# Reshaping a minibinder against a bacterial glyoxalase

The starting design was an 82-residue minibinder whose strands and loops lay against the strands of a bacterial glyoxalase. Every structure and outcome here came from a structure prediction model, and no binding was measured.

Target: MDWKLELVPVPVTDVDRAIAFYVEKVGFHLDHDHTVNDETRFVQLTPPGSACSIAMGKGIVDSTPGSMRGLQLVVSDIDEARTHLVDRGVPASDVEDFPWGRFVFFEDPDGNTWSVQQIPSLS

Starting binder: QRFRIEPRVEDLPGTDHPIPVFAVTAETAKGEMTIYVLHNPSTGRVAVLVFPPGEKRPSRFGSARIPAEEAIERAKEYLRRQ

A model of the two together, with the target as the first chain:
């Protein structure tokens, strides 16, 4: 049985600010931004190359803004990823080395936390 | 059972392809109910929003990797059971 994570809710206060952050600063694709009515706006964003997306928006995600902890991305080049984030004004951590990879951490404007991992090369 | 299907196309900023949206509406025992099917041709996925009668917020939402036509037929089947 293959299980695949498909869609992760991310709670944000200001959806326009969050879209700008994830699209312009991190580099996610904007898949949907659909306003159904004055109480529902559905937004879906996908990291490039990922099969999993995040969802946000009024009437869609009701958990406390900024409460999502420990979302994780994988990249091929962590130094390039860190440079990309810093160049766009995202406060990113220094690269941290662990036995299972090299990591950079950042937060979105609401305080939802992300890690970025470069998995060690096989040797 | 009678269904109203309202197709439309919405453009997203920063994309060069249209986003097909289908509002599938039917009368149910508790009133008129709508399911929105949003098709993203670049990912091959649909997003689905289920609105209970008289509600402005969905009771369910999700994503699926099925053709939009199949998602519409599944929305009709769901509405028949309501």
């Amino acid at each position: 049985m293959d299980w695949k994570l498909e869609l992760v809710p991310v709670p944000v206060t200001d959806v326009d600010r969050a879209i700008a952050f994830y699209v312009e600063k991190v580099g996610f694709h904007l898949d949907h931004d659909h306003t159904v009515n004055d109480e529902t706006r559905f937004v879906q964003l996908t990291p490039p190359g990922s099969a999993c997306s995040i969802a946000m928006g009024k009437g869609i995600v009701d958990s406390t803004p900024g409460s999502m902890r420990g979302l994780q991305l994988v990249v091929s080049d962590i130094d390039e990823a860190r440079t990309h984030l810093v160049d766009r004004g995202v406060p990113a951590s220094d690269v941290e080395d662990f036995p299972w990879g090299r990591f950079v951490f950042f937060e979105d404007p609401d305080g939802n936390t992300w890690s970025v991992q470069q998995i060690p090369s096989l040797s | 059972q009678r269904f109203r299907i309202e197709p439309r196309v919405e453009d997203l900023p920063g994309t060069d392809h249209p986003i097909p949206v289908f509002a599938v509406t039917a009368e149910t025992a508790k009133g008129e109910m709508t399911i929105y099917v949003l098709h993203n041709p670049s990912t091959g996925r649909v997003a689905v929003l289920v609105f209970p009668p008289g509600e402005k917020r969905p009771s369910r939402f999700g994503s699926a990797r099925i053709p939009a036509e199949e998602a519409i037929e599944r929305a009709k089947e769901y509405l028949r059971r309501q």

The binder's Leu38, Ala47, Leu49 and Phe51 rested on a patch formed by the target's His32, His34, Val36, Thr40 and Phe42. On one side, binder Lys56 and Arg57 paired with acidic target residues. On another, binder Arg45, Ser63 and Arg65 surrounded target Glu6. Each round altered the parent, the best binder so far.

## Round 1

Arginine in place of Leu12, tryptophan in place of Leu49 and valine in place of Phe51 were predicted to be severely damaging. Leu12 had lain against target Leu30, His32 and Asp33, Leu49 against Phe42, and Phe51 against Val36 and Thr40. No reliable pose emerged, perhaps because three fitted nonpolar side chains changed shape at once. The parent stayed.

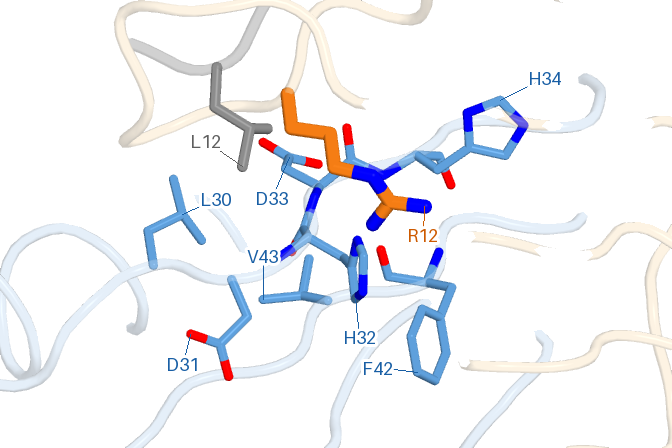
Arginine in place of Leu12, overlaid on the parent's pose near target Leu30, His32 and Asp33, with the old side chain gray, the new one orange and target residues blue. Dashes in these pictures mark polar contacts in a single prediction; only those that persist from model to model count as bonds in the text.

## Round 2

Lysine in place of Ser63 was predicted to be tolerated, with little change. Serine had contacted only target Glu6, whereas the longer, charged lysine formed a salt bridge with it and hydrogen bonded to Ser53 and the backbones of Glu6 and Ala51. Binder Arg45 and Arg65 lost bonds to these same residues, which may have cancelled the gain. The lysine was not kept.

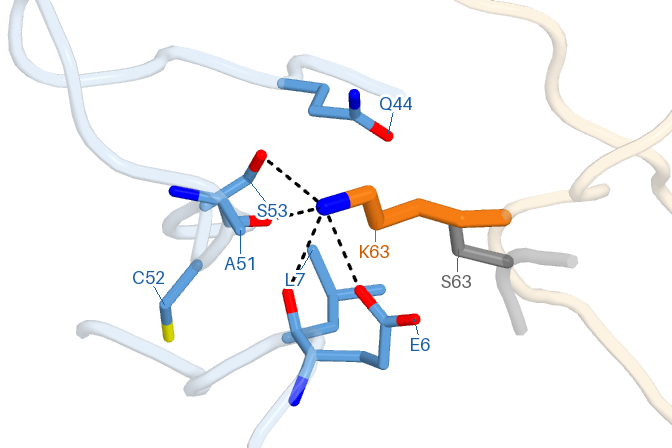
Lysine in place of Ser63, with target Glu6, Ala51 and Ser53.

## Round 3

Isoleucine in place of Leu38, phenylalanine in place of His39, tyrosine in place of Arg45 and lysine in place of Ser63 made the design more likely to bind, by the model. Ile38 still met target His32 and His34, while position 39 only grazed His32. Tyr45 gave up arginine's polar network to rest on target Asp31, and Lys63 engaged Glu6, Ala51 and Ser53. Since lysine alone had been neutral, removing a competing arginine may have helped, although no variant isolated that. All four were carried forward.

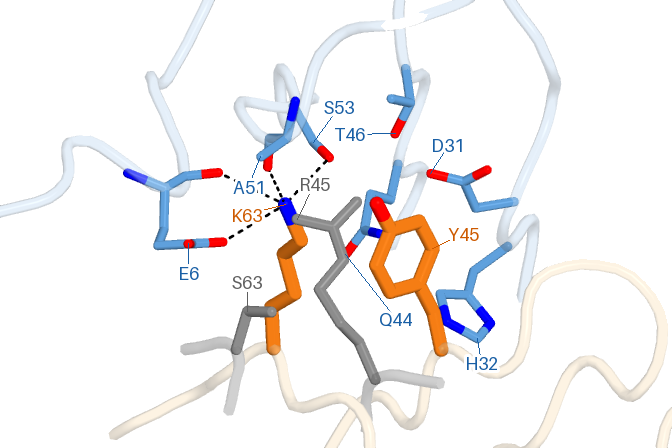
Tyrosine in place of Arg45 and lysine in place of Ser63, with target Glu6, Asp31 and Ser53.

## Round 4

With tyrosine in place of Ile38, phenylalanine in place of Leu49 and leucine in place of Phe51, binding became far less likely, by the model. These positions had covered target His32, His34, Phe42, Val36 and Thr40. Two new rings may have crowded the patch while leucine underfilled its edge, but the pose was too uncertain to tell. None was kept.

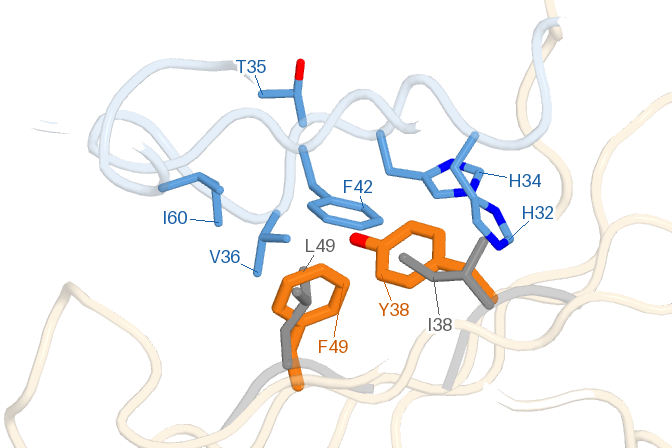
Tyrosine in place of Ile38 and phenylalanine in place of Leu49, near target His32, His34 and Phe42.

## Round 5

Asparagine in place of both Thr43 and Phe51, with threonine in place of Lys63, was predicted to be highly damaging. Thr43 had only brushed target Asp31. The likelier costs were losing the ring over target Val36 and the charge beside Glu6. No dependable complex formed, and the parent stood.

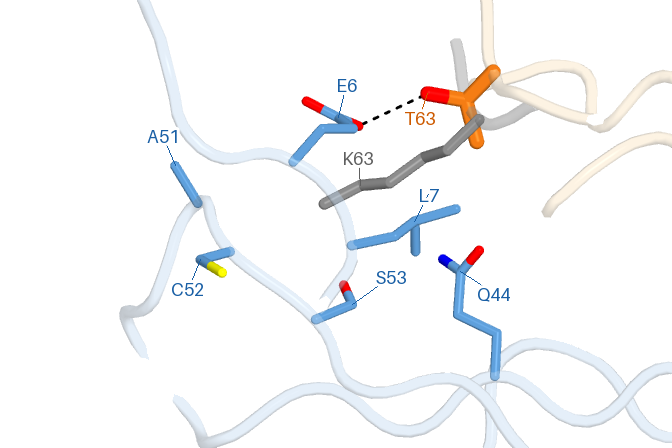
Threonine in place of Lys63, near target Glu6, Ala51 and Ser53.

## Round 6

The model made binding much less likely with glutamate in place of Leu12, glutamine in place of Lys56 and histidine in place of Lys63. The lysines had formed salt bridges with target Asp38 and Glu6, and Leu12 had touched Asp33. Shifting toward negative charge plausibly suited this acidic surface poorly. The unplaceable variant was dropped.

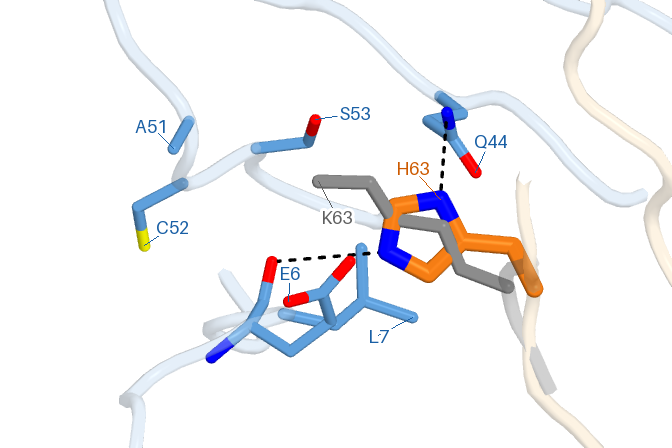
Histidine in place of Lys63, near target Glu6, Gln44 and Ser53.

## Round 7

Histidine in place of Tyr36 and asparagine in place of Arg57 were predicted to do heavy damage. Tyr36 had leaned on target Val36, and Arg57 had paired with Glu39. A smaller ring and a short, neutral amide could have weakened either contact. The pose became unreliable, and neither was retained.

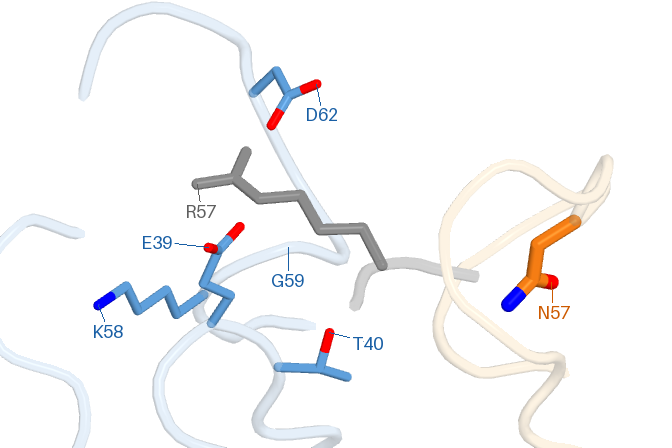
Asparagine in place of Arg57, overlaid on the parent's pose near target Glu39, Gly59 and Asp62.

## Round 8

Glutamate in place of Pro20, serine in place of Lys56 and valine in place of Phe61 were predicted to be advantageous. Position 20 had no stable target contact either way. Ser56 lost the salt bridge to target Asp38 but kept its backbone hydrogen bonds to Asn37 and Thr40, which need no particular side chain. Val61 still touched target Phe42 but released Leu7 and Ile60. These losses did not explain the gain. This became the parent.

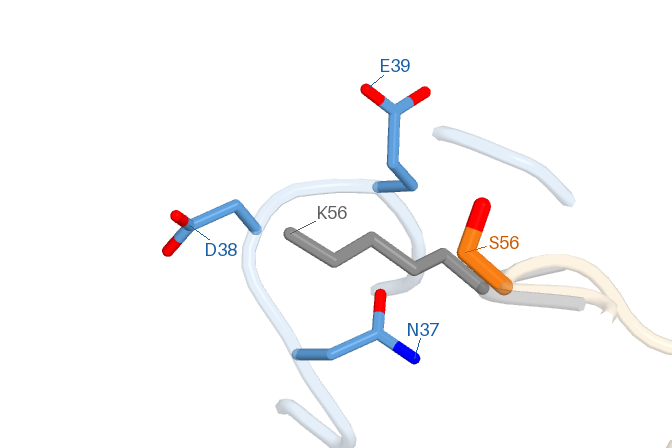
Serine in place of Lys56, with target Asn37, Asp38 and Glu39.

## Round 9

Predicted damage was severe with glutamate in place of Tyr45, leucine in place of Ala47 and tyrosine in place of Arg57. Glutamate might have repelled target Asp31, and leucine might not have fitted where alanine met His32 and Phe42. Tyrosine could not reproduce arginine's salt bridges to target Glu39 and Asp62. No credible pose resulted, and the parent remained.

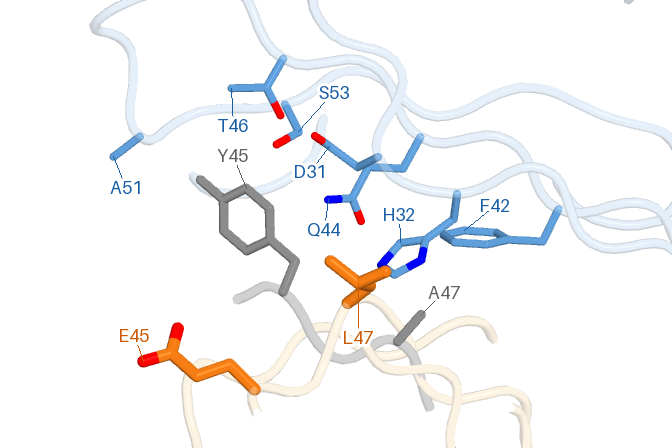
Glutamate in place of Tyr45 and leucine in place of Ala47, overlaid on the parent's pose near target Asp31, His32 and Phe42.

## Round 10

Leucine in place of Ile19 and glutamate in place of Tyr36 left the design far less likely to bind, by the model. Ile19 had scarcely reached target Asp31, so suspicion fell more on putting a charge where a ring had covered target Val36. The model found no convincing pose, and both were discarded.

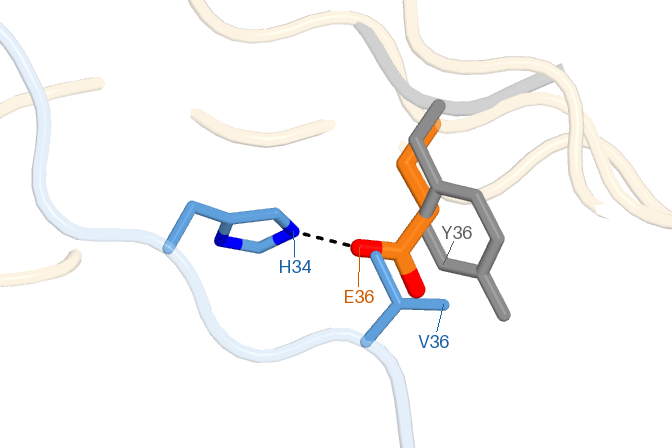
Glutamate in place of Tyr36, near target His34 and Val36.

## Round 11

Lysine in place of Glu10, valine in place of Ile38, phenylalanine in place of Arg57 and arginine in place of Lys63 were predicted to be strongly damaging. The old side chains had, respectively, hydrogen bonded to target His34, covered His32 and His34, paired with Glu39 and Asp62, and paired with Glu6. With no trustworthy pose, blame could not be assigned. The parent was unchanged.

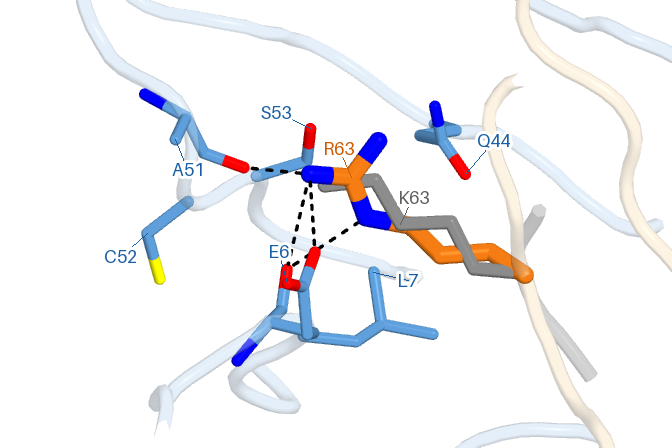
Arginine in place of Lys63, near target Glu6, Ala51 and Ser53.

## Round 12

By the model, glutamate in place of His17 and valine in place of Tyr78 made binding more likely. Neither the loop position 17 nor the helix position 78 steadily touched the target, before or after, and binder Ile38 lost contact with target His32. The contacts therefore offered no explanation. Both substitutions were carried forward.

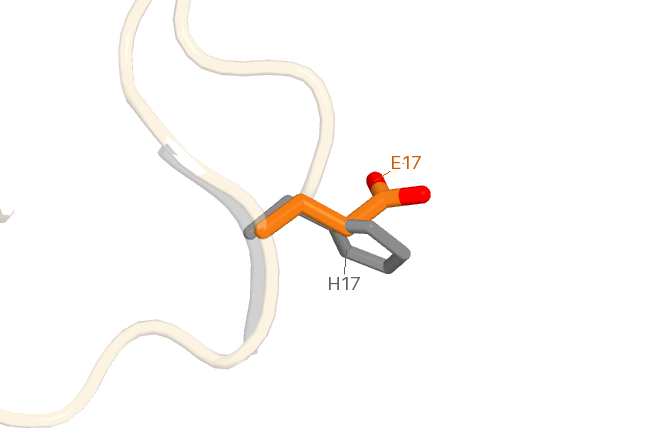
Glutamate in place of His17, with no target residue close enough to draw.

## Round 13

Glutamine in place of Pro13 and glutamate in place of Phe51 were predicted to be very damaging. Pro13 had only skimmed target Leu30, though it may have stiffened its loop. A carboxylate was probably a poor replacement for the ring against target Val36 and Thr40. The pose was no longer dependable, and neither was kept.

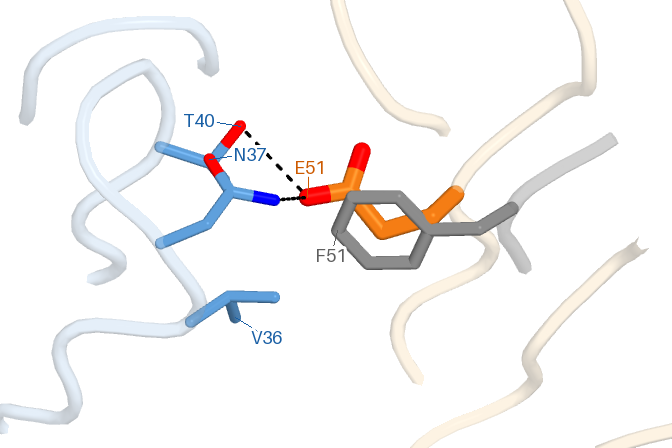
Glutamate in place of Phe51, near target Val36, Asn37 and Thr40.

## Round 14

Glutamine in place of Arg8, phenylalanine in place of Tyr36, methionine in place of Lys63 and lysine in place of Arg65 sharply lowered the modelled likelihood of binding. Both arginines had made little or no target contact. Methionine lacked lysine's charge for target Glu6, while phenylalanine removed a hydroxyl near Val36. Either could have mattered, but no clear pose emerged. The parent stayed.

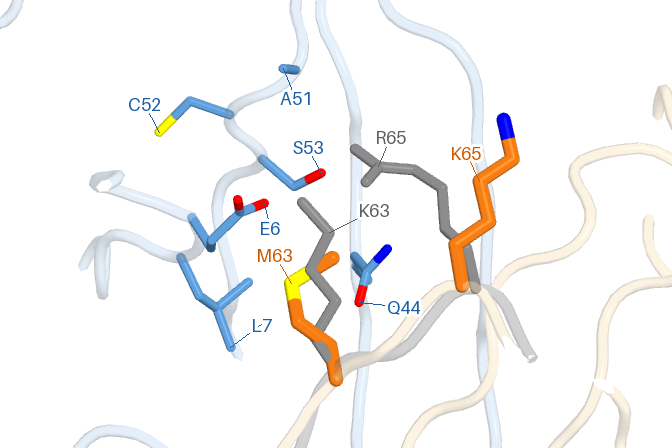
Methionine in place of Lys63 and lysine in place of Arg65, near target Glu6, Ala51 and Ser53.

## Round 15

Isoleucine in place of both Glu10 and Arg57, with leucine in place of Phe51, was predicted to be severely damaging. Isoleucine could supply neither the hydrogen bond to target His34 nor the salt bridge to Glu39, and leucine offered Val36 less surface. The model could not place the variant reliably, and it was set aside.

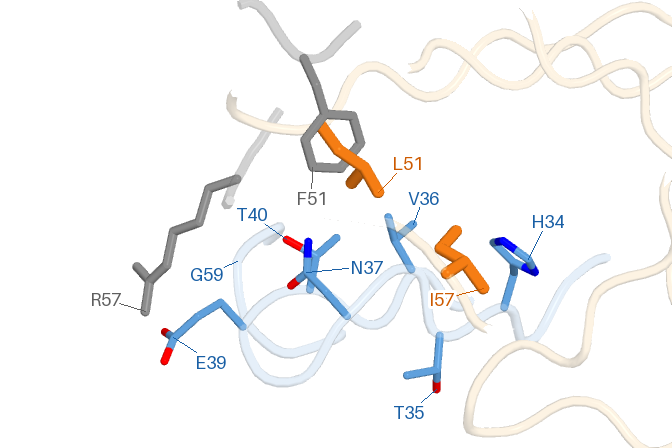
Leucine in place of Phe51 and isoleucine in place of Arg57, overlaid on the parent's pose near target Val36, Glu39 and Thr40.

## Round 16

Arginine in place of Pro18 was predicted to be advantageous. Neither residue held a steady target contact, but neighboring Glu17 gained a hydrogen bond to target His29, and binder Ile38 regained His32. Removing proline's constraint at the start of a strand may have let the adjacent loop settle. The substitution was kept.

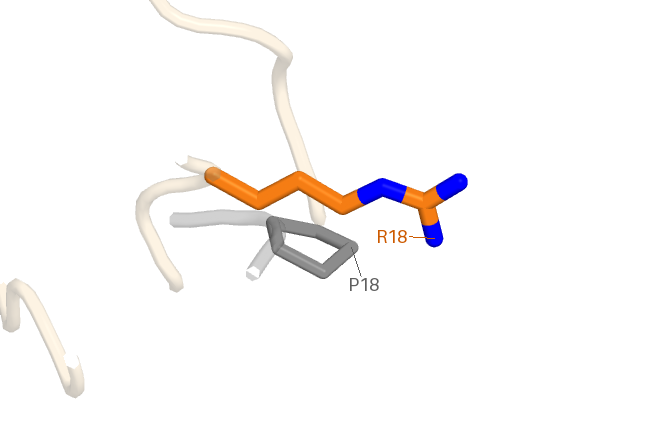
Arginine in place of Pro18, with no target residue close enough to draw.

## What the predictions favor

The best design combined rounds 3, 8, 12 and 16. It had a confidently modelled interface and was predicted to be far more likely to bind than the start.

Final binder: QRFRIEPRVEDLPGTDERIEVFAVTAETAKGEMTIYVIFNPSTGYVAVLVFPPGESRPSRVGKARIPAEEAIERAKEVLRRQ

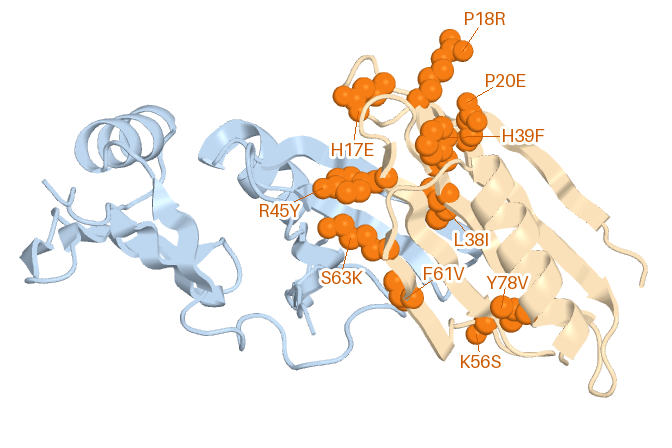
The final complex, with the target pale blue, the binder pale orange and side chains differing from the start as orange spheres.

The predictions favored a fitted, largely nonpolar core: binder Leu12 and Ile38 over target His32, a small Ala47 and Leu49 against Phe42, and aromatic Tyr36 and Phe51 around Val36. At the rim, they favored positive binder residues facing target acids, with Arg57 at Glu39 and Asp62, and Lys63 at Glu6 alongside a neutral Tyr45. Binder Glu10 and Glu17 hydrogen bonded to target His34 and His29, while position 56 could bond through its backbone without a long side chain.

The predictions argued against enlarging or charging the core, and every variant that replaced Tyr36, Phe51, Arg57 or an established Lys63 fared much worse. Those substitutions always came with others, so the case against each was circumstantial.